Side-chain swaps in an antibody Fv against a PepSY domain-containing protein

The target was a PepSY domain-containing protein from Alphaproteobacteria.

Target sequence: MRKFALIALMAFATPALAEDVTMDSILGTTMQEVQASLTAMGYEVRKAEMEDGMIEVYFVRDGKMGEVYVNPQTGVVTKLELKS

Starting Fv, numbered sequentially along each chain: VH: EVKLHQSGAELVNPGASVKISCKAPGYNFTYTYIEWVKQRPGHGLEWIGEINTEDGETNYNEKFKDKATFTADTSSNTAYMQLSSLTSDDSAVYYCAKSIYRYWGQGTTVTVSS VL: DIELTQSPSSMYASLGERVTITCKASQDIVNFLNWFQQKPGKSPKTLIYHASNLADGVPSRFSGSGSGQDYSLIISSLEFEDMGIYYCLQKYSIPYTFGGGTKLELK

Backbone model:
């Protein structure tokens, strides 16, 4: 049966599923965790840094920039901006 | 409000070096980028480069890679730029800035005597 | 390197006029564009970041728009305190580059 070879190739060849970050998202409490969460959602991280005690990340997806602020105590998004 | 404080004006001889400091409050110095900018009268603004205060990694504008050297000292919340082998073309006002340039230092005037 | 071309290089305007300053990038910079105001003897002051975000403490008569390669700074009603030089900056790709500036003078 050749179905396993085709299924295996299709399963490994599927594109990453895009998720949307929202004000309800929990992304993590460290710079590394937040960046990994955004990457897993399909965002390209451009810079990450601490700003006024929050984790701030700039990113791009589908030619549109965004930024997010995350509280390092809770991992919760506190500010989100997505360009249209 | 975050303020970046730079060291005072420098008058230096050709061929010498100068080290400019840029101090930020500690909560805005860790895990950030400090940007350095040159301004000559009538020449606008030029990006010199940046330093990541977390790991000390630097990005230099290729134009300045043999002129400028960045360091950062987290114990004093101070970034430094050293300019070497000074010539009259290095006479300028030098700024530090943070991140998206939301915060600027007051500038440091360097005058290279002829 | 990404070249930013500002227009005009200088201009005169009257109090209360709407002023538009443009910045054209040599490639798509994905809204990674900032606007600054500089007065003589002072450090630059950030007005707009990421193409359209008004910086804290900046009067609401300032706004930014644009995308891709074409960006604008708008002053809805010019005030005498708005005289100075305006610069754009792209922070999309190293080396980061500034526009050549626009000098704004009272007519």
């Amino acid at each position: 049966m050749r179905k396993f070879a085709l299924i295996a190739l299709m399963a490994f060849a599927t594109p990453a599923l895009a998720e949307d970050v929202t004000m309800d998202s929990i992304l993590g409490t460290t710079m590394q965790e937040v960046q990994a969460s955004l990457t897993a959602m399909g965002y390209e991280v451009r810079k990450a840094e601490m700003e006024d005690g929050m984790i701030e990340v700039y990113f791009v997806r589908d030619g549109k920039m965004g930024e997010v602020y995350v509280n390092p105590q809770t991992g919760v998004v506190t500010k989100l901006e997505l360009k249209s | 409000e975050v303020k970046l404080h730079q060291s005072g004006a420098e008058l230096v001889n050709p061929g010498a070096s100068v080290k400019i400091s840029c101090k930020a409050p500690g909560y805005n110095f860790t895990y950030t980028y400090i940007e350095w900018v040159k301004q000559r009268p009538g020449h606008g603004l030029e990006w010199i480069g940046e330093i990541n205060t977390e790991d000390g990694e630097t990005n230099y504008n290729e134009k300045f890679k043999d002129k400028a050297t960045f360091t950062a000292d987290t114990s004093s919340n101070t970034a430094y730029m050293q300019l070497s082998s000074l010539t009259s073309d290095d006479s300028a006002v030098y700024y530090c800035a943070k991140s998206i340039y939301r915060y600027w230092g007051q500038g440091t005037t360097v005058t290279v005597s002829s | 390197d990404i070249e930013l071309t500002q227009s005009p290089s200088s201009m005169y305007a009257s109090l209360g006029e709407r002023v538009t300053i443009t910045c054209k990038a040599s490639q798509d910079i994905v809204n990674f564009l900032n606007w600054f105001q500089q007065k003589p003897g002072k450090s630059p002051k950030t007005l707009i970041y990421h193409a359209s975000n008004l910086a804290d403490g900046v009067p609401s008569r300032f706004s930014g728009s644009g995308s891709g390669q074409d960006y604008s700074l708008i002053i809805s009603s010019l005030e005498f305190e708005d005289m100075g030089i305006y610069y754009c900056l792209q922070k999309y790709s190293i080396p980061y580059t500034f526009g050549g500036g626009t000098k704004l003078e009272l007519k």

All structures and binding outcomes here were computed, and none was tested by experiment.

Mutant 1 combined light N53D and Y92W, and predicted binding was stronger than for the starting Fv. Light Asp53 replaced hydrogen bonds to target Glu81 and Lys83 with a salt bridge to Lys83, though it sat near the like charges of Glu67 and Glu81. Light Trp92 kept the backbone hydrogen bond and packing with target Arg46, and its larger ring also reached Val60. Heavy Glu35 gained a salt bridge to target Lys47. Either swap could have helped, and this became the baseline.

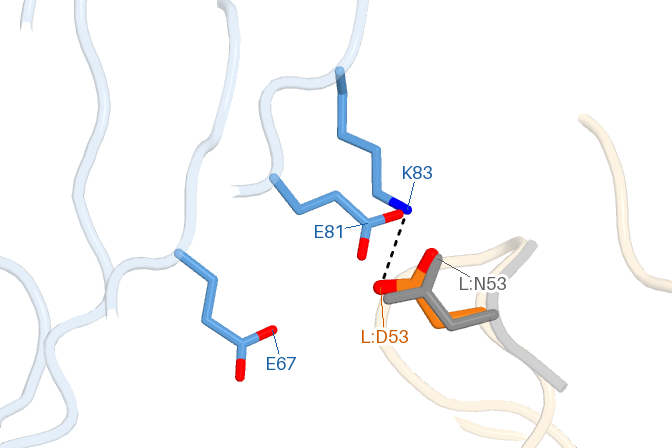
Light N53D beside target Glu67, Glu81 and Lys83, with the old side chain gray, the new one orange and target residues blue. In every panel, a dashed line is a polar contact in that particular model; the text follows the consensus of the predictions, so the two can differ.

Mutant 2, with heavy Y31N and D55S and light N31S, was predicted to bind more tightly and became the baseline. Heavy Asn31 kept the tyrosine's packing and backbone hydrogen bond with target Met50 and added contact with Met31. Heavy position 55 made no lasting contact either way, while light Ser31 only grazed target Met65, where asparagine had packed. Heavy Tyr33 also came to rest against target Glu49. The swaps' separate contributions were unknown.

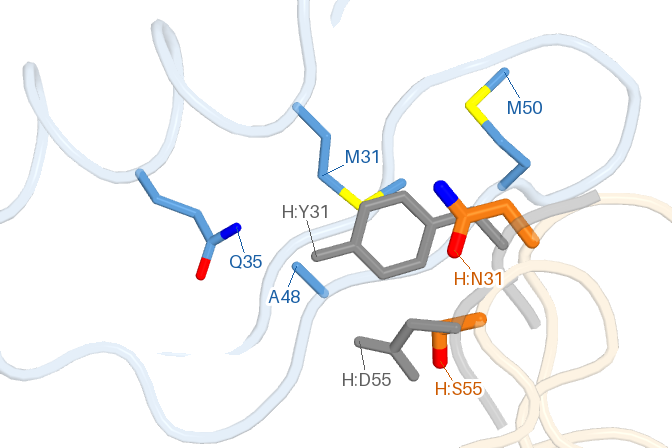
Heavy Y31N and D55S with target Met31, Gln35, Ala48 and Met50.

Mutant 3 carried heavy N31Y and R102H and light Y96W. Predicted binding was far weaker, and the baseline stood. Heavy Tyr31 made the same contacts as asparagine, and heavy His102 hydrogen-bonded to and packed against target Glu51, which arginine had only brushed. Light Trp96, lacking the tyrosine hydroxyl, lost the hydrogen bond to target Lys47, a plausible but unisolated cause.

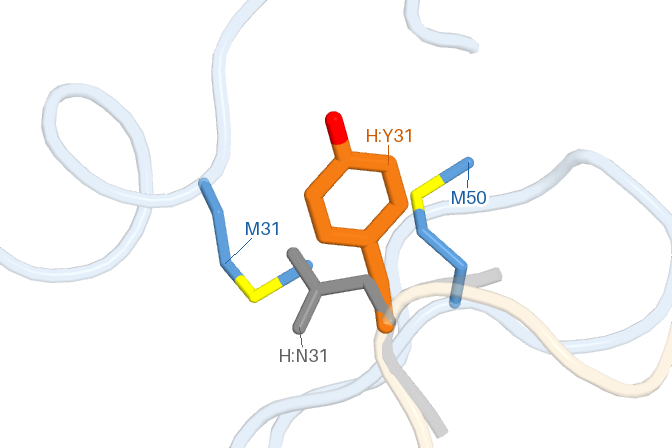
Heavy N31Y beside target Met31 and Met50.

Mutant 4 paired heavy S99I with light Y49W and was inferior by the score, so it was dropped. Heavy Ser99 had hydrogen-bonded to target Glu49, and light framework Tyr49 to target Lys79. Neither bulkier replacement held a contact. New contacts from heavy Ile100 to target Lys47, and from heavy Tyr101 to Glu49 and Glu56, apparently did not compensate.

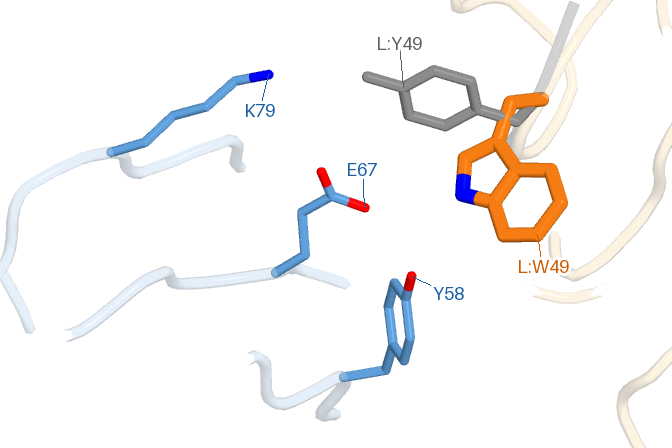
Light Y49W with target Tyr58, Glu67 and Lys79.

Mutant 5, heavy Y33E with I100M, was predicted to bind more weakly and was set aside. Heavy Glu33 formed a salt bridge to target Lys47 but gave up the tyrosine's packing and backbone hydrogen bond with Glu49. Heavy Met100 kept contact with target Tyr58 and added Lys47, while light Tyr96 lost its hydrogen bond to that lysine. Heavy Glu35 and Glu50 already paired with Lys47, so another acid may have offered little.

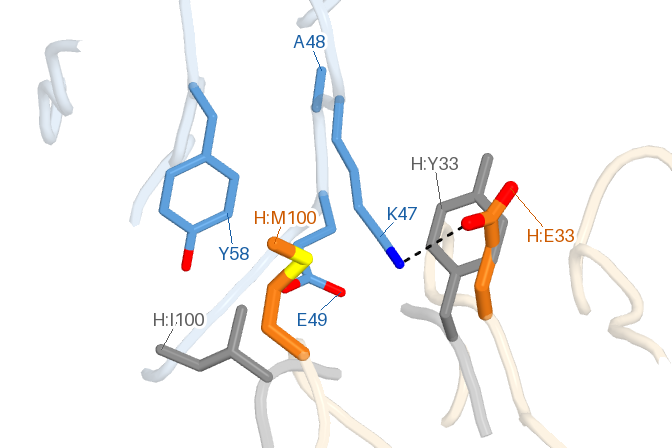
Heavy Y33E and I100M with target Lys47, Ala48, Glu49 and Tyr58.

Mutant 6 introduced heavy E50D and R102W and light D53Y. It was far inferior by the score and was discarded. The complex could not be modelled reliably, leaving the new contacts unknown. In the baseline, heavy Glu50 paired with target Lys47, light Asp53 paired with Lys83, and heavy Arg102 lay near Glu51. Shortening one acid and removing the other may have disrupted both lysine sites.

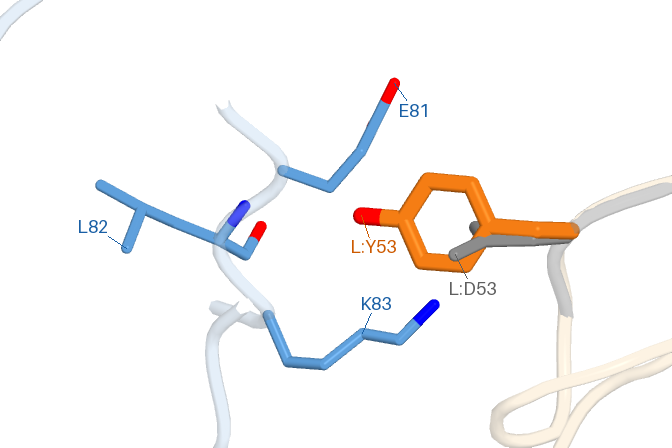
Light D53Y near target Glu81, Leu82 and Lys83, with the mutant laid onto the baseline pose.

Mutant 7 made the swaps heavy I100A and light S52D. Predicted binding was stronger, and both were carried into the baseline. Light Asp52 turned a hydrogen bond with target Lys83 into a salt bridge, joining light Asp53 at that lysine. Heavy Ala100 only skimmed target Glu49 and Tyr58, giving up isoleucine's packing on the latter, and light Tyr49 lost its bond to target Lys79. The added charge pair was the likelier benefit, though it was not tested alone.

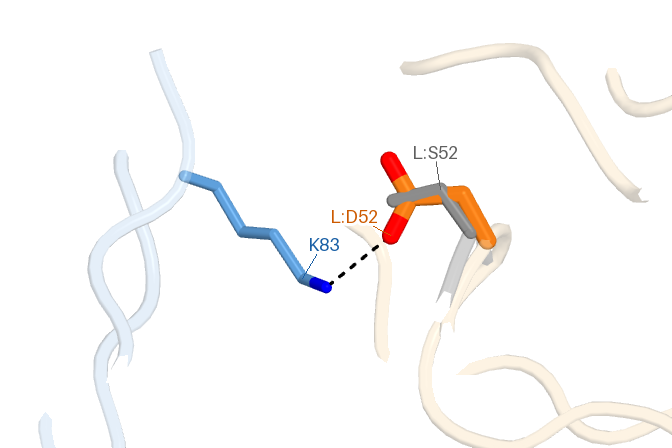
Light S52D beside target Lys83.

Mutant 8, with heavy T32V, N52Q and S99G, left predicted binding about the same, and the baseline was kept. Heavy Val32 traded a hydrogen bond to target Glu49 for packing on Met50. Heavy Gly99 lost serine's hydrogen bond, by then directed at target Glu51, and heavy Gln52 made slight contact with target Met31 where asparagine had none. The lost bonds were either modest in value or offset by the new contacts.

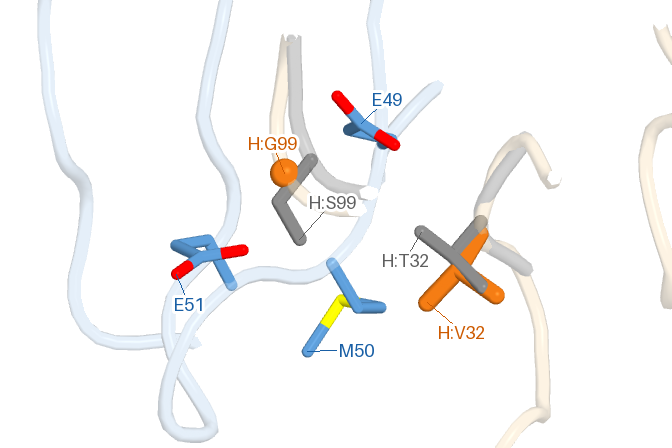
Heavy T32V and S99G with target Glu49, Met50 and Glu51.

Mutant 9 combined heavy I34V and E54Q, was predicted to bind more weakly, and was not retained. Neither position held a persistent target contact before or after, so the contacts did not explain the decline.

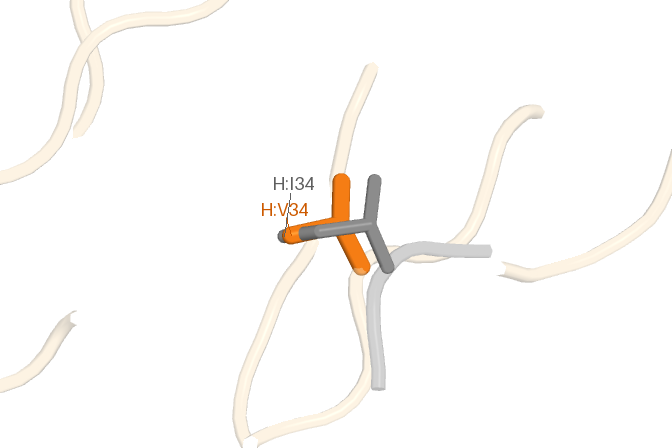
Heavy I34V, with no target residue close enough to be drawn.

Mutant 10 paired heavy E50R with light S31L. Predicted binding was much weaker, no dependable complex emerged, and the baseline stayed. Heavy Arg50 put a positive charge where glutamate had paired with target Lys47, probably turning attraction into repulsion. Light Leu31 also added bulk where serine by then packed against target Met65.

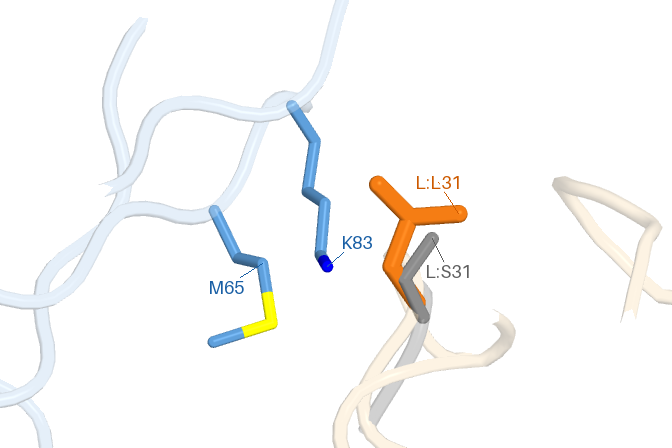
Light S31L near target Met65 and Lys83, with the mutant laid onto the baseline pose.

Mutant 11, heavy Y33Q with light W92S, was far inferior by the score and was dropped. Heavy Gln33 still lay against target Lys47 but lost the contacts with Glu49. Light Ser92 hardly reached target Arg46, losing tryptophan's backbone hydrogen bond there and its packing on Val60. Light Ser31 also left target Met65. Removing both aromatic rings probably stripped away too much packing surface.

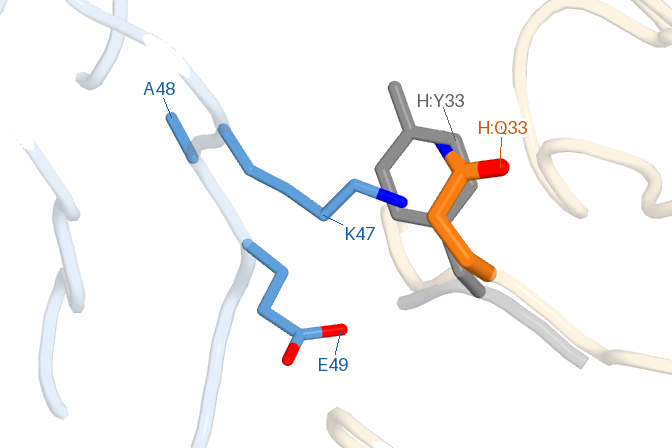
Heavy Y33Q with target Lys47, Ala48 and Glu49.

Mutant 12 carried heavy Y33L and light F32Y and was predicted to bind far more weakly, leaving the baseline unchanged. Its placement on the target was too uncertain to read contacts. The swaps removed the heavy-chain ring lying against target Lys47 and Glu49 and added a hydroxyl to the light-chain ring nestled among target Arg46, Val60 and Met65. Either could have spoiled the fit.

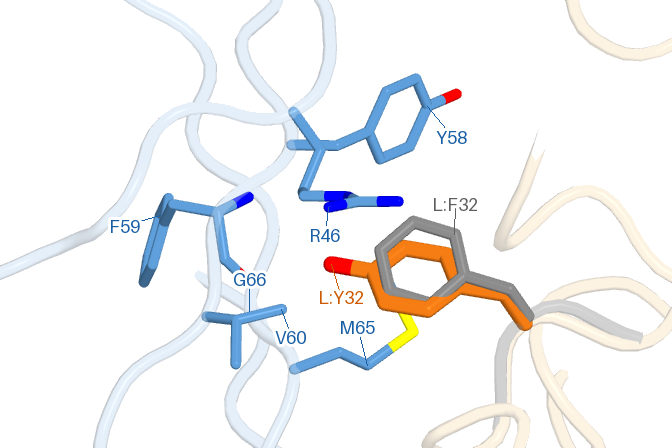
Light F32Y among target Arg46, Tyr58, Val60 and Met65, with the mutant laid onto the baseline pose.

Mutant 13 introduced heavy N31I and light D53N. Predicted binding was weaker, and neither swap was kept. Heavy Ile31 preserved asparagine's contacts and added target Glu49, and light Ser31 gained contact with target Lys83. Light Asn53, however, lost the salt bridge to that lysine. Together with mutant 1, this suggested that the charge pair outweighed repulsion from target Glu67 and Glu81.

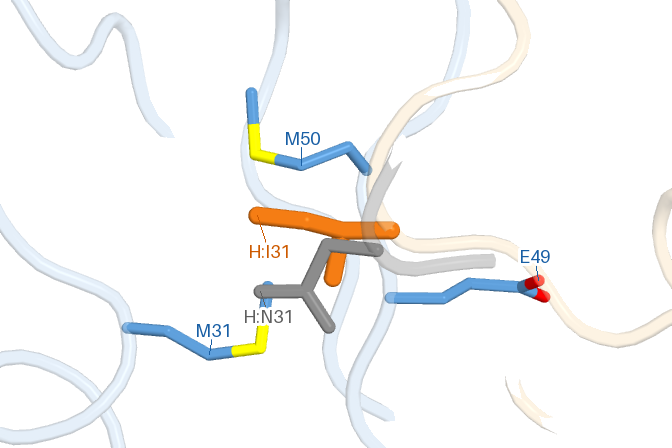
Heavy N31I with target Met31, Glu49 and Met50.

Mutant 14, heavy Y33F with light F32Y, was far inferior by the score and was discarded. Heavy Phe33 reproduced the tyrosine's contacts. Light Tyr32 gained a hydrogen bond to the backbone of target Phe59 but lost Val60, while light Val30 and Ser31 lost their packing on target Val60 and Met65, respectively. As F32Y also appeared in mutant 12, its hydroxyl probably fitted this nonpolar patch poorly, although heavy Tyr33 changed both times.

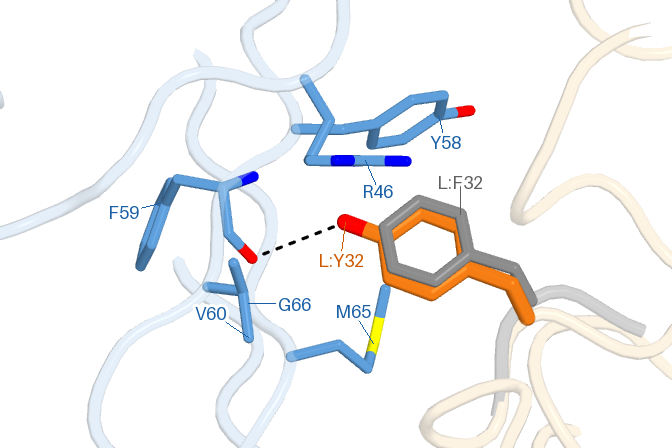
Light F32Y with target Arg46, Phe59, Val60 and Met65.

Mutant 15 combined heavy E50Q and R102L with light S31G. It was predicted to bind much more weakly and was not adopted. Heavy Gln50 lost the salt bridge to target Lys47, and heavy Leu102 lost the one arginine had by then formed with Glu51, merely brushing Met23. Light Gly31 left target Met65. The Fv shifted, and light Val30, His50 and Tyr96 lost contacts with target Lys64, Lys83 and Lys47, respectively. The missing charge pairs may have helped fix its orientation.

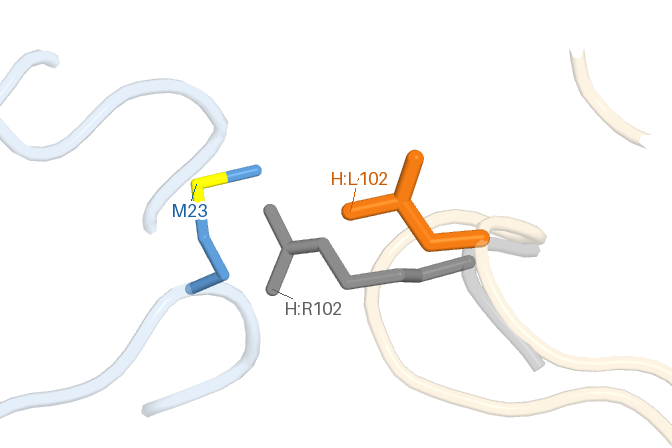
Heavy R102L near target Met23, with the baseline laid onto the new pose.

The best design was mutant 7, which carried heavy Y31N, D55S and I100A and light N31S, S52D, N53D and Y92W. Its interface was confidently modelled, and predicted binding was far stronger than at the start.

Final Fv: VH: EVKLHQSGAELVNPGASVKISCKAPGYNFTNTYIEWVKQRPGHGLEWIGEINTESGETNYNEKFKDKATFTADTSSNTAYMQLSSLTSDDSAVYYCAKSAYRYWGQGTTVTVSS VL: DIELTQSPSSMYASLGERVTITCKASQDIVSFLNWFQQKPGKSPKTLIYHADDLADGVPSRFSGSGSGQDYSLIISSLEFEDMGIYYCLQKWSIPYTFGGGTKLELK

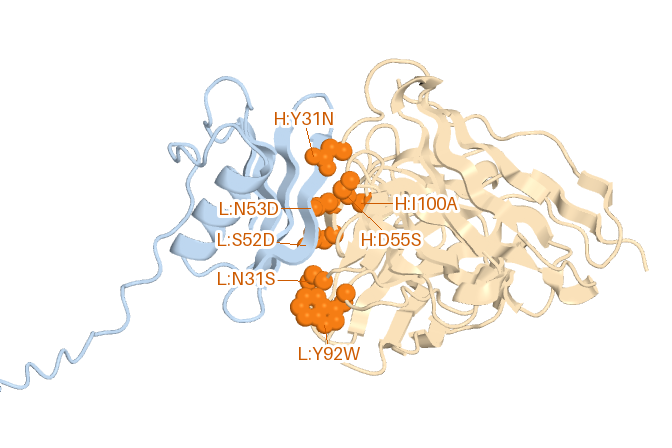
The final complex, with the target pale blue, the Fv pale orange and side chains that differ from the start as orange spheres.

The predictions favored complementary charges at the target's exposed strands and the loop holding Lys83. Target Lys47 was best served by heavy Glu35 and Glu50, with a hydrogen bond from light Tyr96. Target Lys83 suited light Asp52 and Asp53, while target Glu51 paired with heavy Lys98 and Arg102. They also favored aromatic packing: heavy Tyr33 against target Lys47 and Glu49, light Phe32 and Trp92 around target Arg46 and Val60, and light His50 against target Tyr58 and Met65. Heavy Asn31 supplied a backbone hydrogen bond to target Met50, and small side chains sufficed at light 31 and heavy 100.

The changes to avoid, by these predictions, were shortening, neutralizing or reversing heavy Glu50, replacing heavy Tyr33 or Arg102, removing the acid at light 53, adding a hydroxyl to light Phe32, shrinking light Trp92 and enlarging light Tyr96. Every mutant combined swaps, so each of these preferences remained an inference.